Biochemist: The target is an HTH-type transcriptional regulator of the TetR family, from Bacillaceae, and the binder is a 93-residue minibinder.

Target sequence: MAKRKLNKEDIFAATDALLTESGYEGFHFKPLAMSLDVGRSTIYEYYPNKEELLAAYMSHIMEAFVHDQKHISQAETFFVQLEKLIYLFMKHDRILLAIDLTPHIEKKANERVKVVLKQLWAHHHQVFDYIRRLVAEGIESGEIRQDVPAHLVETLIFQSISLNKARKTETKEEWASAISELIVKGIRST

Starting binder: MEEVERELEELEKEVEELEKKGNPEPAEFLYEAIELLRSGGSSSMVRSAVKWRLFEVFLFLASNDDDDEEYEEYREIARRLFDIVERIAKEER

This is the structural model for those sequences.
């Protein structure tokens, strides 16, 4: 009962905590199993090595973001969609941790890790295509000023995820709202 | 920061040589990463943006062709850039 009732989400939560505490170098199956109160053999039944576990963890993080992003209604105005997207960038701050893991797992990735990396590439494209389409529609509708290059607006929106690094005492909601307000005031047509 | 600029010039030349052999798409991401780091590497926000470009390199290479010798050279350049980013962050703390 207790020894084999783990699910993948329990493993991912413990993985996130251990990576936060110890970084990639401190991440090993022994402390992971200890934090979950199981033996290492139980972890190995899910993932045969740490690269496969970390790849699955990265996929889990990116899938959660893409899932939420797909629920932004395209019937809403450009600025409402933008505000919701910026909030998702702040909500899913663990994406920045996943980026830090990539050079460690990409080296000599086995076939299963390669499949995950290809899926991450596809997810990245889905998000970027959404931003590109959102900006193109805002320009066509006249909601976005015509005197600024579309590529600049796209980059500004996409790079806002990096602003998670600058948040200190603000809530994610407060931070996202402030970022959204600054971007909107900069790009809105008069 | 003189040492970092010399390293970036070296890496940029290595990217140029690889681009001439073919496979230009990873070169574009790497040029962008080098230029961002050169112009704003003292900013933690800019360093995060550089890591995004390197992430794109790693994912592109994994998705397209793993046995290409030029791709392995691109991976090594990306790893060296990632190490430079981490070193700058460490020195500023």
């Amino acid at each position: 009962m207790a020894k084999r009732k783990l699910n993948k989400e329990d493993i991912f939560a413990a993985t996130d905590a251990l990576l936060t505490e110890s970084g990639y170098e401190g991440f090993h199956f022994k402390p992971l199993a200890m934090s979950l109160d199981v033996g290492r053999s139980t972890i190995y039944e899910y993932y045969p090595n740490k690269e496969e576990l970390l790849a699955a963890y990265m996929s889990h993080i990116m899938e959660a973001f893409v899932h939420d992003q797909k629920h932004i209604s395209q019937a809403e105005t450009f600025f409402v969609q933008l505000e919701k997207l910026i909030y998702l960038f702040m909500k899913h701050d663990r994406i920045l941790l996943a980026i830090d893991l990539t050079p460690h797992i990409e080296k000599k990735a086995n076939e299963r890790v390669k499949v995950v990396l290809k899926q991450l590439w596809a997810h990245h494209h889905q998000v970027f295509d959404y931003i590109r389409r959102l900006v193109a529609e805002g320009i066509e509708s006249g909601e976005i000023r015509q005197d600024v290059p579309a590529h600049l607006v796209e980059t500004l929106i996409f790079q806002s995820i990096s602003l998670n690094k600058a948040r200190k005492t603000e809530t994610k909601e407060e931070w996202a709202s402030a970022i959204s307000e600054l971007i909107v005031k900069g790009i809105r047509s008069t | 920061m003189e040492e970092v600029e010399r390293e970036l010039e070296e890496l940029e030349k290595e990217v140029e040589e690889l681009e001439k052999k073919g496979n230009p798409e990873p070169a574009e991401f790497l040029y962008e990463a080098i230029e961002l780091l050169r112009s704003g590497g003292s900013s933690s926000m800019v360093r995060s943006a550089v890591k995004w470009r390197l992430f794109e390199v790693f994912l592109f290479l994994a998705s397209n062709d793993d046995d290409d010798e030029e791709y392995e050279e691109y991976r090594e350049i990306a790893r060296r850039l990632f190490d430079i980013v981490e070193r700058i962050a460490k020195e500023e703390r």

Where do they meet?

Structural biologist: All the structures and binding effects here are computed rather than measured. The site is helical, with hydrophobic target residues such as I99, L120 and W121 alongside charged D100, E106 and K107. The binder's helix 3 makes most of the contacts, helped by helix 4.

Biochemist: Each trial is compared with the running best, initially the starting binder. What happens with F55E+F58Y?

Structural biologist: Predicted affinity decreases sharply. In helix 3, F55 packs against target I99 and T102, and F58 against T102, P103 and E106. The variant has no reliable pose. Burying a carboxylate beside I99 could be costly, but the two changes aren't separated.

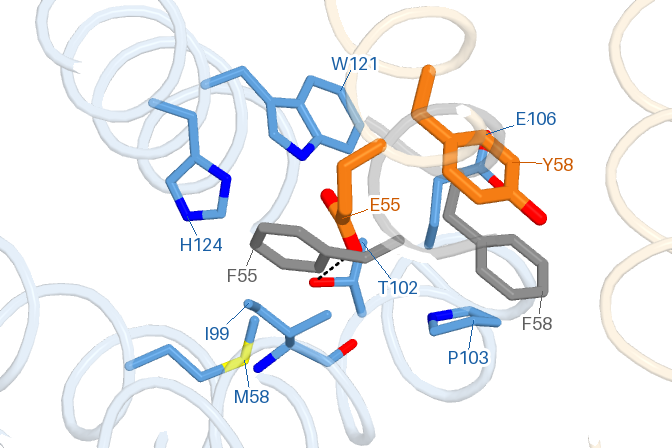
F55E+F58Y near target I99, T102, P103 and E106, with old side chains gray, new ones orange and target residues blue. Here and below, any dashes link polar atoms that lie close in one sampled model; some don't hold up in repeat predictions, and the text doesn't count them.

Biochemist: What about R79K, in helix 4?

Structural biologist: It is predicted to be deleterious. Arginine forms a salt bridge with target E106 and touches K107. Lysine, shorter but still positive, keeps only the K107 contact. That alone doesn't establish that the bridge is necessary.

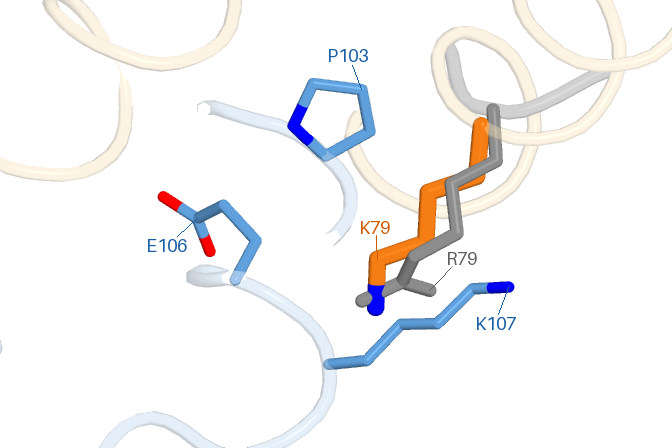
R79K beside target P103, E106 and K107.

Biochemist: And R53Q+A62V+R79E?

Structural biologist: That is predicted to be strongly deleterious. Beforehand, R53 grazes target Q159, A62 rests on L117 and R79 pairs with E106. Glutamate might repel E106, or valine crowd L117, but no dependable pose emerges to test either idea.

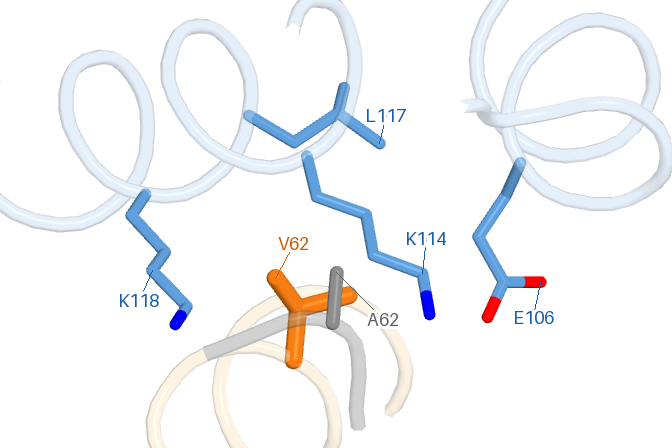
A62V near target K114, L117 and K118.

Biochemist: How does R53W+F82M fare?

Structural biologist: Predicted affinity decreases. R53 has little contact to lose, whereas F82 in helix 4 lies against target D100 and P103. Flexible methionine may cover that patch less well than a ring, though the new pose is uncertain and the tryptophan could also contribute.

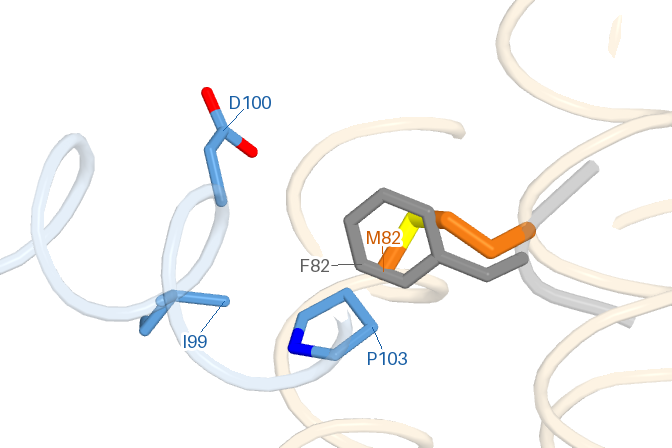
F82M beside target I99, D100 and P103.

Biochemist: What does S63A do?

Structural biologist: It is predicted to be neutral. Either side chain at this helix 3 position touches target W121, suggesting that the hydroxyl is dispensable. Binder D66 also stops packing against target K114. Neutral changes aren't carried forward.

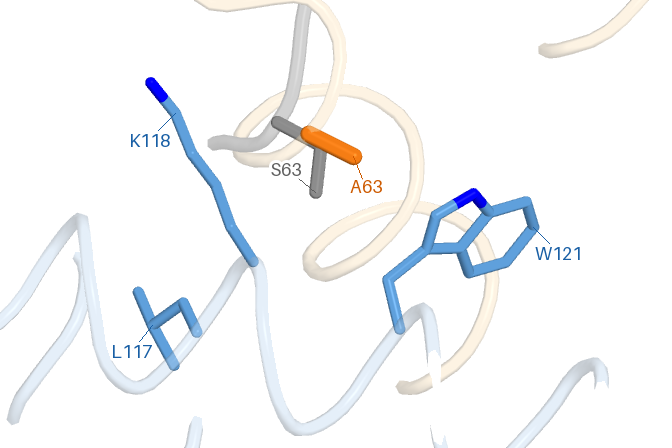
S63A near target L117, K118 and W121.

Biochemist: And F29H+L59M?

Structural biologist: The pair is predicted to be deleterious. In helix 2, position 29 loses a faint contact with target W121. In helix 3, L59 sits among target L117, L120 and W121, and methionine loses L120. Branched leucine may fit better, although this trial doesn't isolate it.

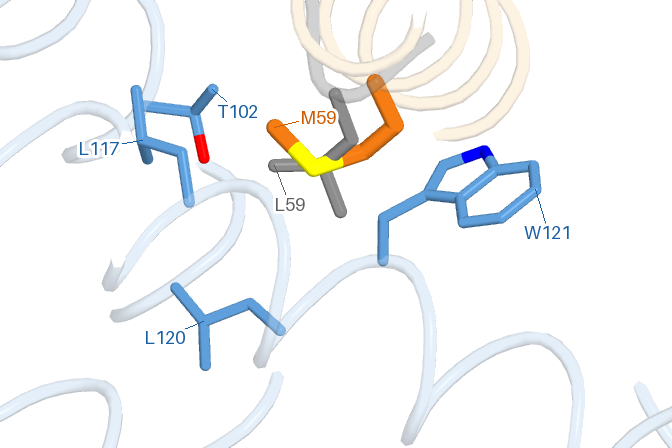
L59M among target L117, L120 and W121.

Biochemist: What about M45Y?

Structural biologist: Predicted affinity is essentially unchanged. Tyrosine lies against target L163 as methionine does, so this end of helix 3 seems to have room for a ring without benefiting from one.

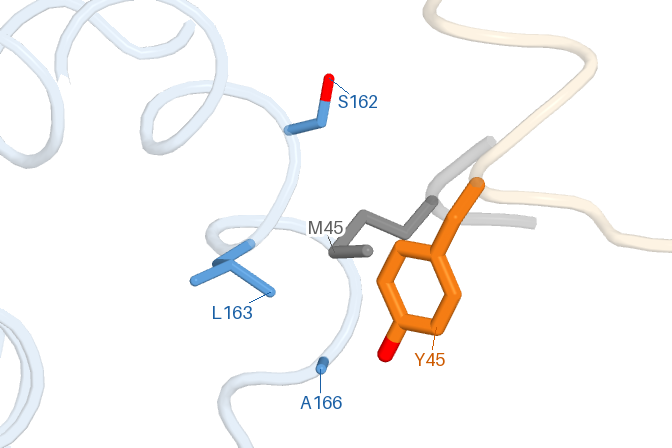
M45Y beside target S162, L163 and A166.

Biochemist: What happens with F58Q?

Structural biologist: There is a large decrease in predicted affinity. The ring that covers target T102, P103 and E106 gives way to a flexible polar amide, and the binder can't be placed reliably. Since this is a single change, it suggests that F58's hydrophobic packing matters.

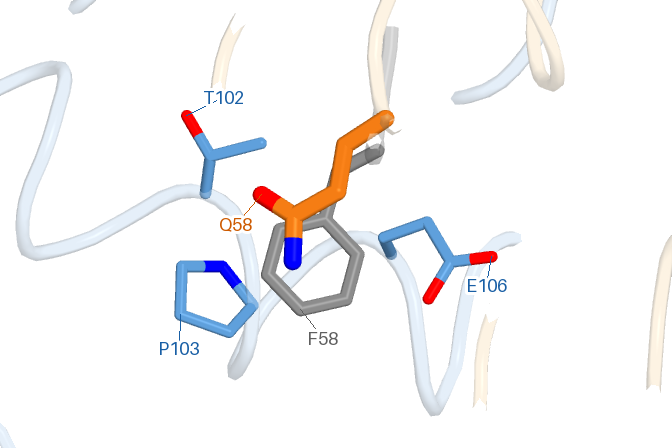
F58Q near target T102, P103 and E106.

Biochemist: And L59Y+R79W?

Structural biologist: Predicted affinity decreases. Y59 keeps target W121 but trades L117 and L120 for A122 and H125. W79 replaces the E106 salt bridge with a hydrogen bond and touches P103. The binder shifts, and its W52 and F58 lose some packing, perhaps because tyrosine is too bulky for leucine's place.

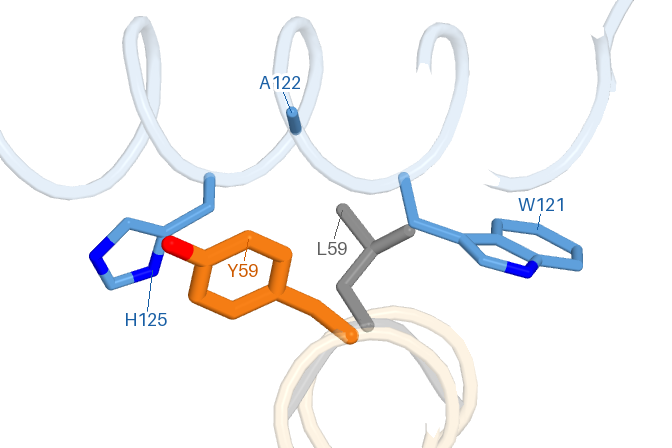
L59Y near target W121, A122 and H125, with the old binder laid onto the new pose.

Biochemist: How about K51Y+R79K+F82P?

Structural biologist: Together they are predicted to be deleterious. Y51 touches target D100 without lysine's salt bridge, K79 touches E106 without arginine's, and P82 keeps P103 but loses D100. The pose shifts, separating binder M45 from target L163. Proline may also strain helix 4, and R79K is already unfavorable alone.

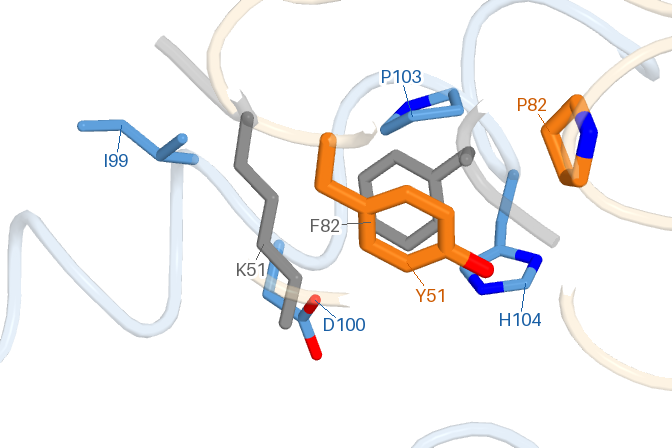
K51Y+F82P near target I99, D100, P103 and H104.

Biochemist: What does E56S+R79Y do?

Structural biologist: It is predicted to be neutral. In helix 3, serine preserves glutamate's hydrogen bond to target H124. Y79 packs against target P103 and K107 and hydrogen-bonds to E106 and the K107 backbone, so a charge at position 79 appears optional here.

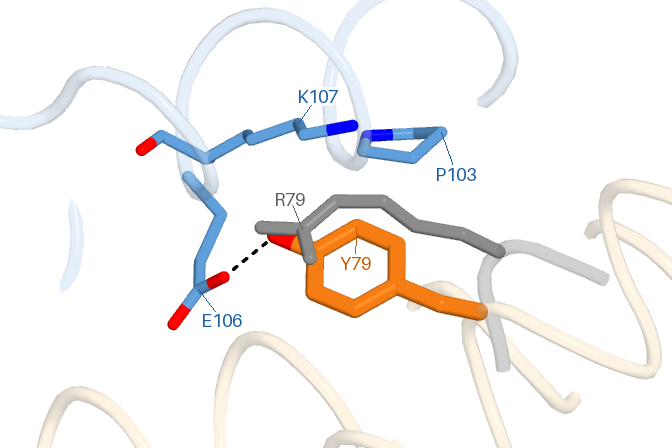
R79Y beside target P103, E106 and K107.

Biochemist: And F82W?

Structural biologist: Predicted affinity increases, making this the running best. Tryptophan keeps phenylalanine's contacts with target D100 and P103 and also reaches I99. The larger ring plausibly buries more hydrophobic surface, outweighing some packing lost by binder F58, D66 and R75.

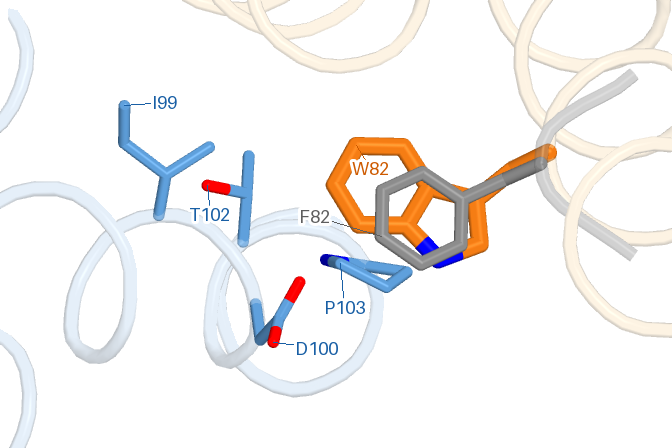
F82W beside target I99, D100, T102 and P103.

Biochemist: With F82W in place, what about E56H+N64E?

Structural biologist: The pair is predicted to be beneficial, and both join the running best. Like glutamate, H56 touches target W121 and H124 and hydrogen-bonds to H124. Position 64, late in helix 3, has no lasting contact before or after. Binder F55 and L59 gain packing against H124, while contacts with target I95 and L117 are lost. Histidine may suit these aromatic neighbors, but neither change can be credited alone.

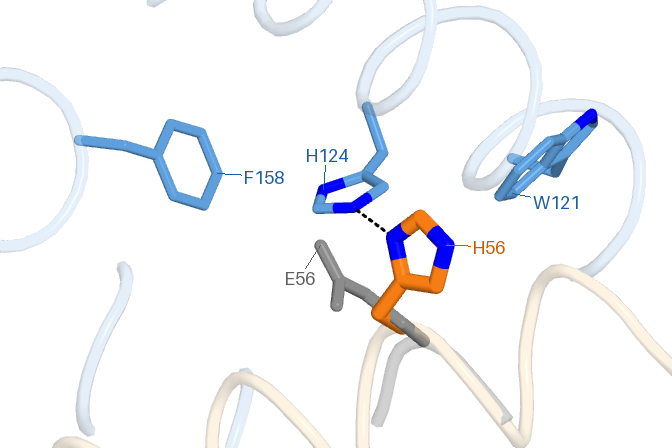
E56H near target W121, H124 and F158.

Biochemist: How does E25L+S48T+F58R fare?

Structural biologist: It is predicted to be strongly deleterious. Loop position 25 loses a marginal contact with target W121. In helix 3, T48 gains target L96 but loses serine's hydrogen bond to S162. R58 forms a salt bridge with target E106 while binder R79 loses its own. Removing the F58 ring is a plausible cause, given F58Q.

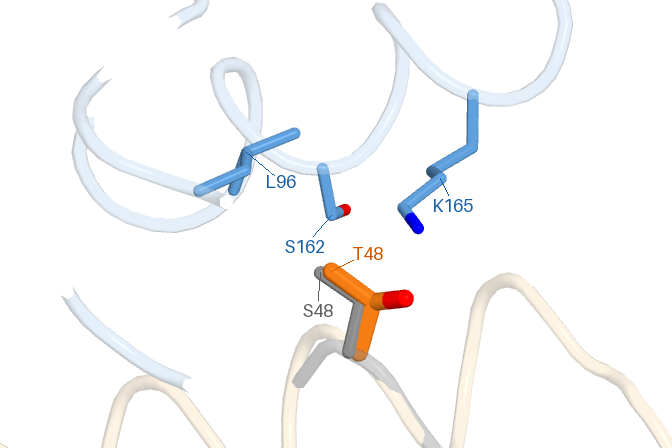
S48T beside target L96, S162 and K165.

Biochemist: And S48T+F60Y+R79G?

Structural biologist: Predicted affinity stays about level. T48 only brushes the target, without the S162 hydrogen bond, and Y60 in helix 3 rests on target W121 as phenylalanine does. G79 loses both E106 and K107. The salt bridge therefore seems dispensable in this combination, leaving the R79K result unexplained by contacts.

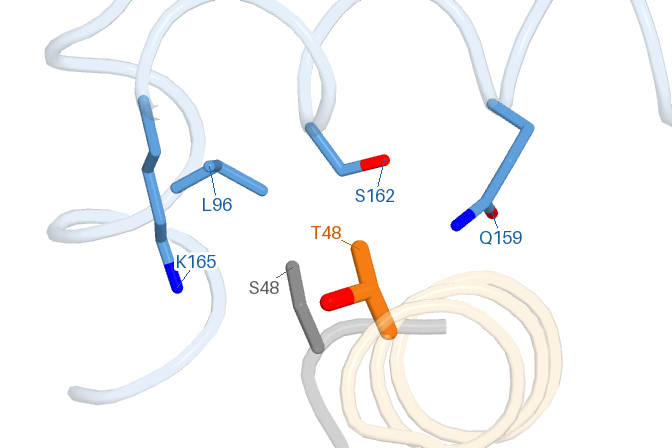
S48T near target L96, Q159, S162 and K165.

Biochemist: What about L59F?

Structural biologist: Predicted affinity decreases steeply. In the running best, leucine nestles against target L120, W121 and H124, and with phenylalanine there is no trustworthy pose. Both are hydrophobic, so size or shape is the likely problem.

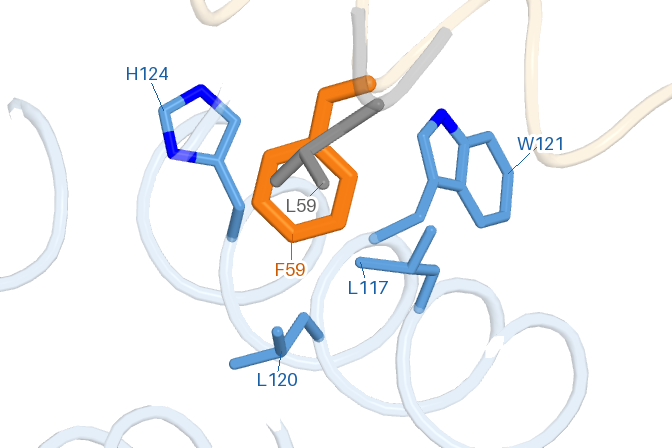
L59F among target L117, L120, W121 and H124.

Biochemist: What happens with W52L+F55Y+D66T?

Structural biologist: The combination is predicted to be beneficial and becomes the running best. Y55 keeps the ring's contacts with target I99, T102 and H124 and adds M62. In helix 3, W52 packs against target F158, whereas leucine only skims that area. Loop position 66 loses a tenuous contact with target K114. Tyrosine's extra reach may help, perhaps with room freed by leucine, but the contributions aren't separated.

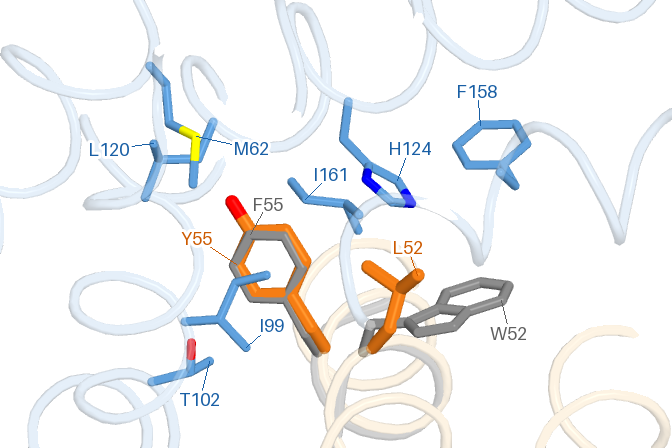
W52L+F55Y near target M62, I99, T102, H124 and F158.

Biochemist: And F29M+F58W+L59F?

Structural biologist: That is predicted to be highly deleterious. Position 29 loses its slight contact with target F128. W58 trades target T102 and E106 for P103, and F59 trades L120 for H125. Binder M45 and S48 also lose target S162. L59F is damaging alone in an earlier background, so the effect of F58W is unclear.

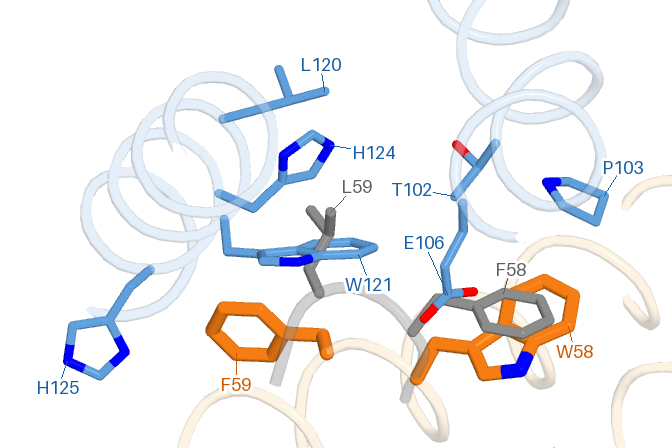
F58W+L59F near target P103, L120, W121, H124 and H125.

Biochemist: Which design is best overall?

Structural biologist: The one carrying W52L+F55Y+E56H+N64E+D66T+F82W. Its predicted affinity increases greatly over the start, and its interface is modelled with confidence.

Final binder: MEEVERELEELEKEVEELEKKGNPEPAEFLYEAIELLRSGGSSSMVRSAVKLRLYHVFLFLASEDTDDEEYEEYREIARRLWDIVERIAKEER

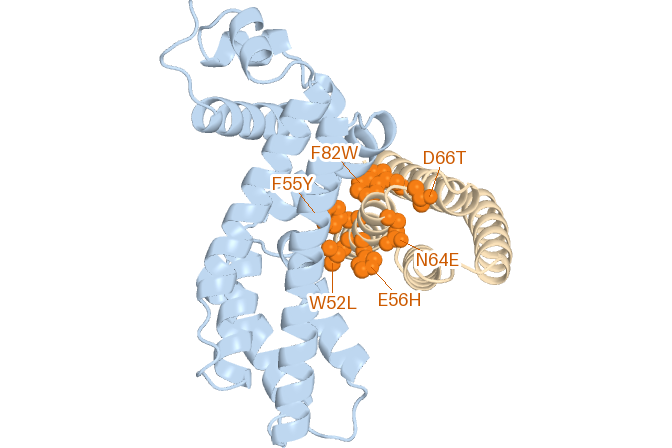
The final complex, with the target pale blue, the binder pale orange and side chains that differ from the start as orange spheres.

Biochemist: So what does this target want from a binder?

Structural biologist: The predictions favor aromatic packing around target I99, T102 and P103, supplied by binder Y55, F58 and W82, with single changes supporting the last two. Against target L120, W121 and H124, they favor leucine at binder position 59, with H56 hydrogen-bonding to H124 nearby. Y55 and H56 are supported only as parts of combinations.

Polar contacts surround that core in the model: binder K51, D65 and R79 form salt bridges with target D100, K118 and E106, respectively, and binder S48 and R53 hydrogen-bond to target S162 and Q159. Not all appear essential, since positions 48 and 79 tolerate some replacements in combination. Tyrosine at 45 and alanine at 63 are tolerated too.

The predictions argue against glutamine or arginine at binder position 58 and aromatic rings at 59. Less certainly, because they occur only alongside other changes, glutamate at 55 and methionine or proline at 82 are worth avoiding. Added bulk has to suit its location: a larger ring is predicted to help at 82, while a ring in place of leucine at 59 is predicted to cost a great deal of affinity.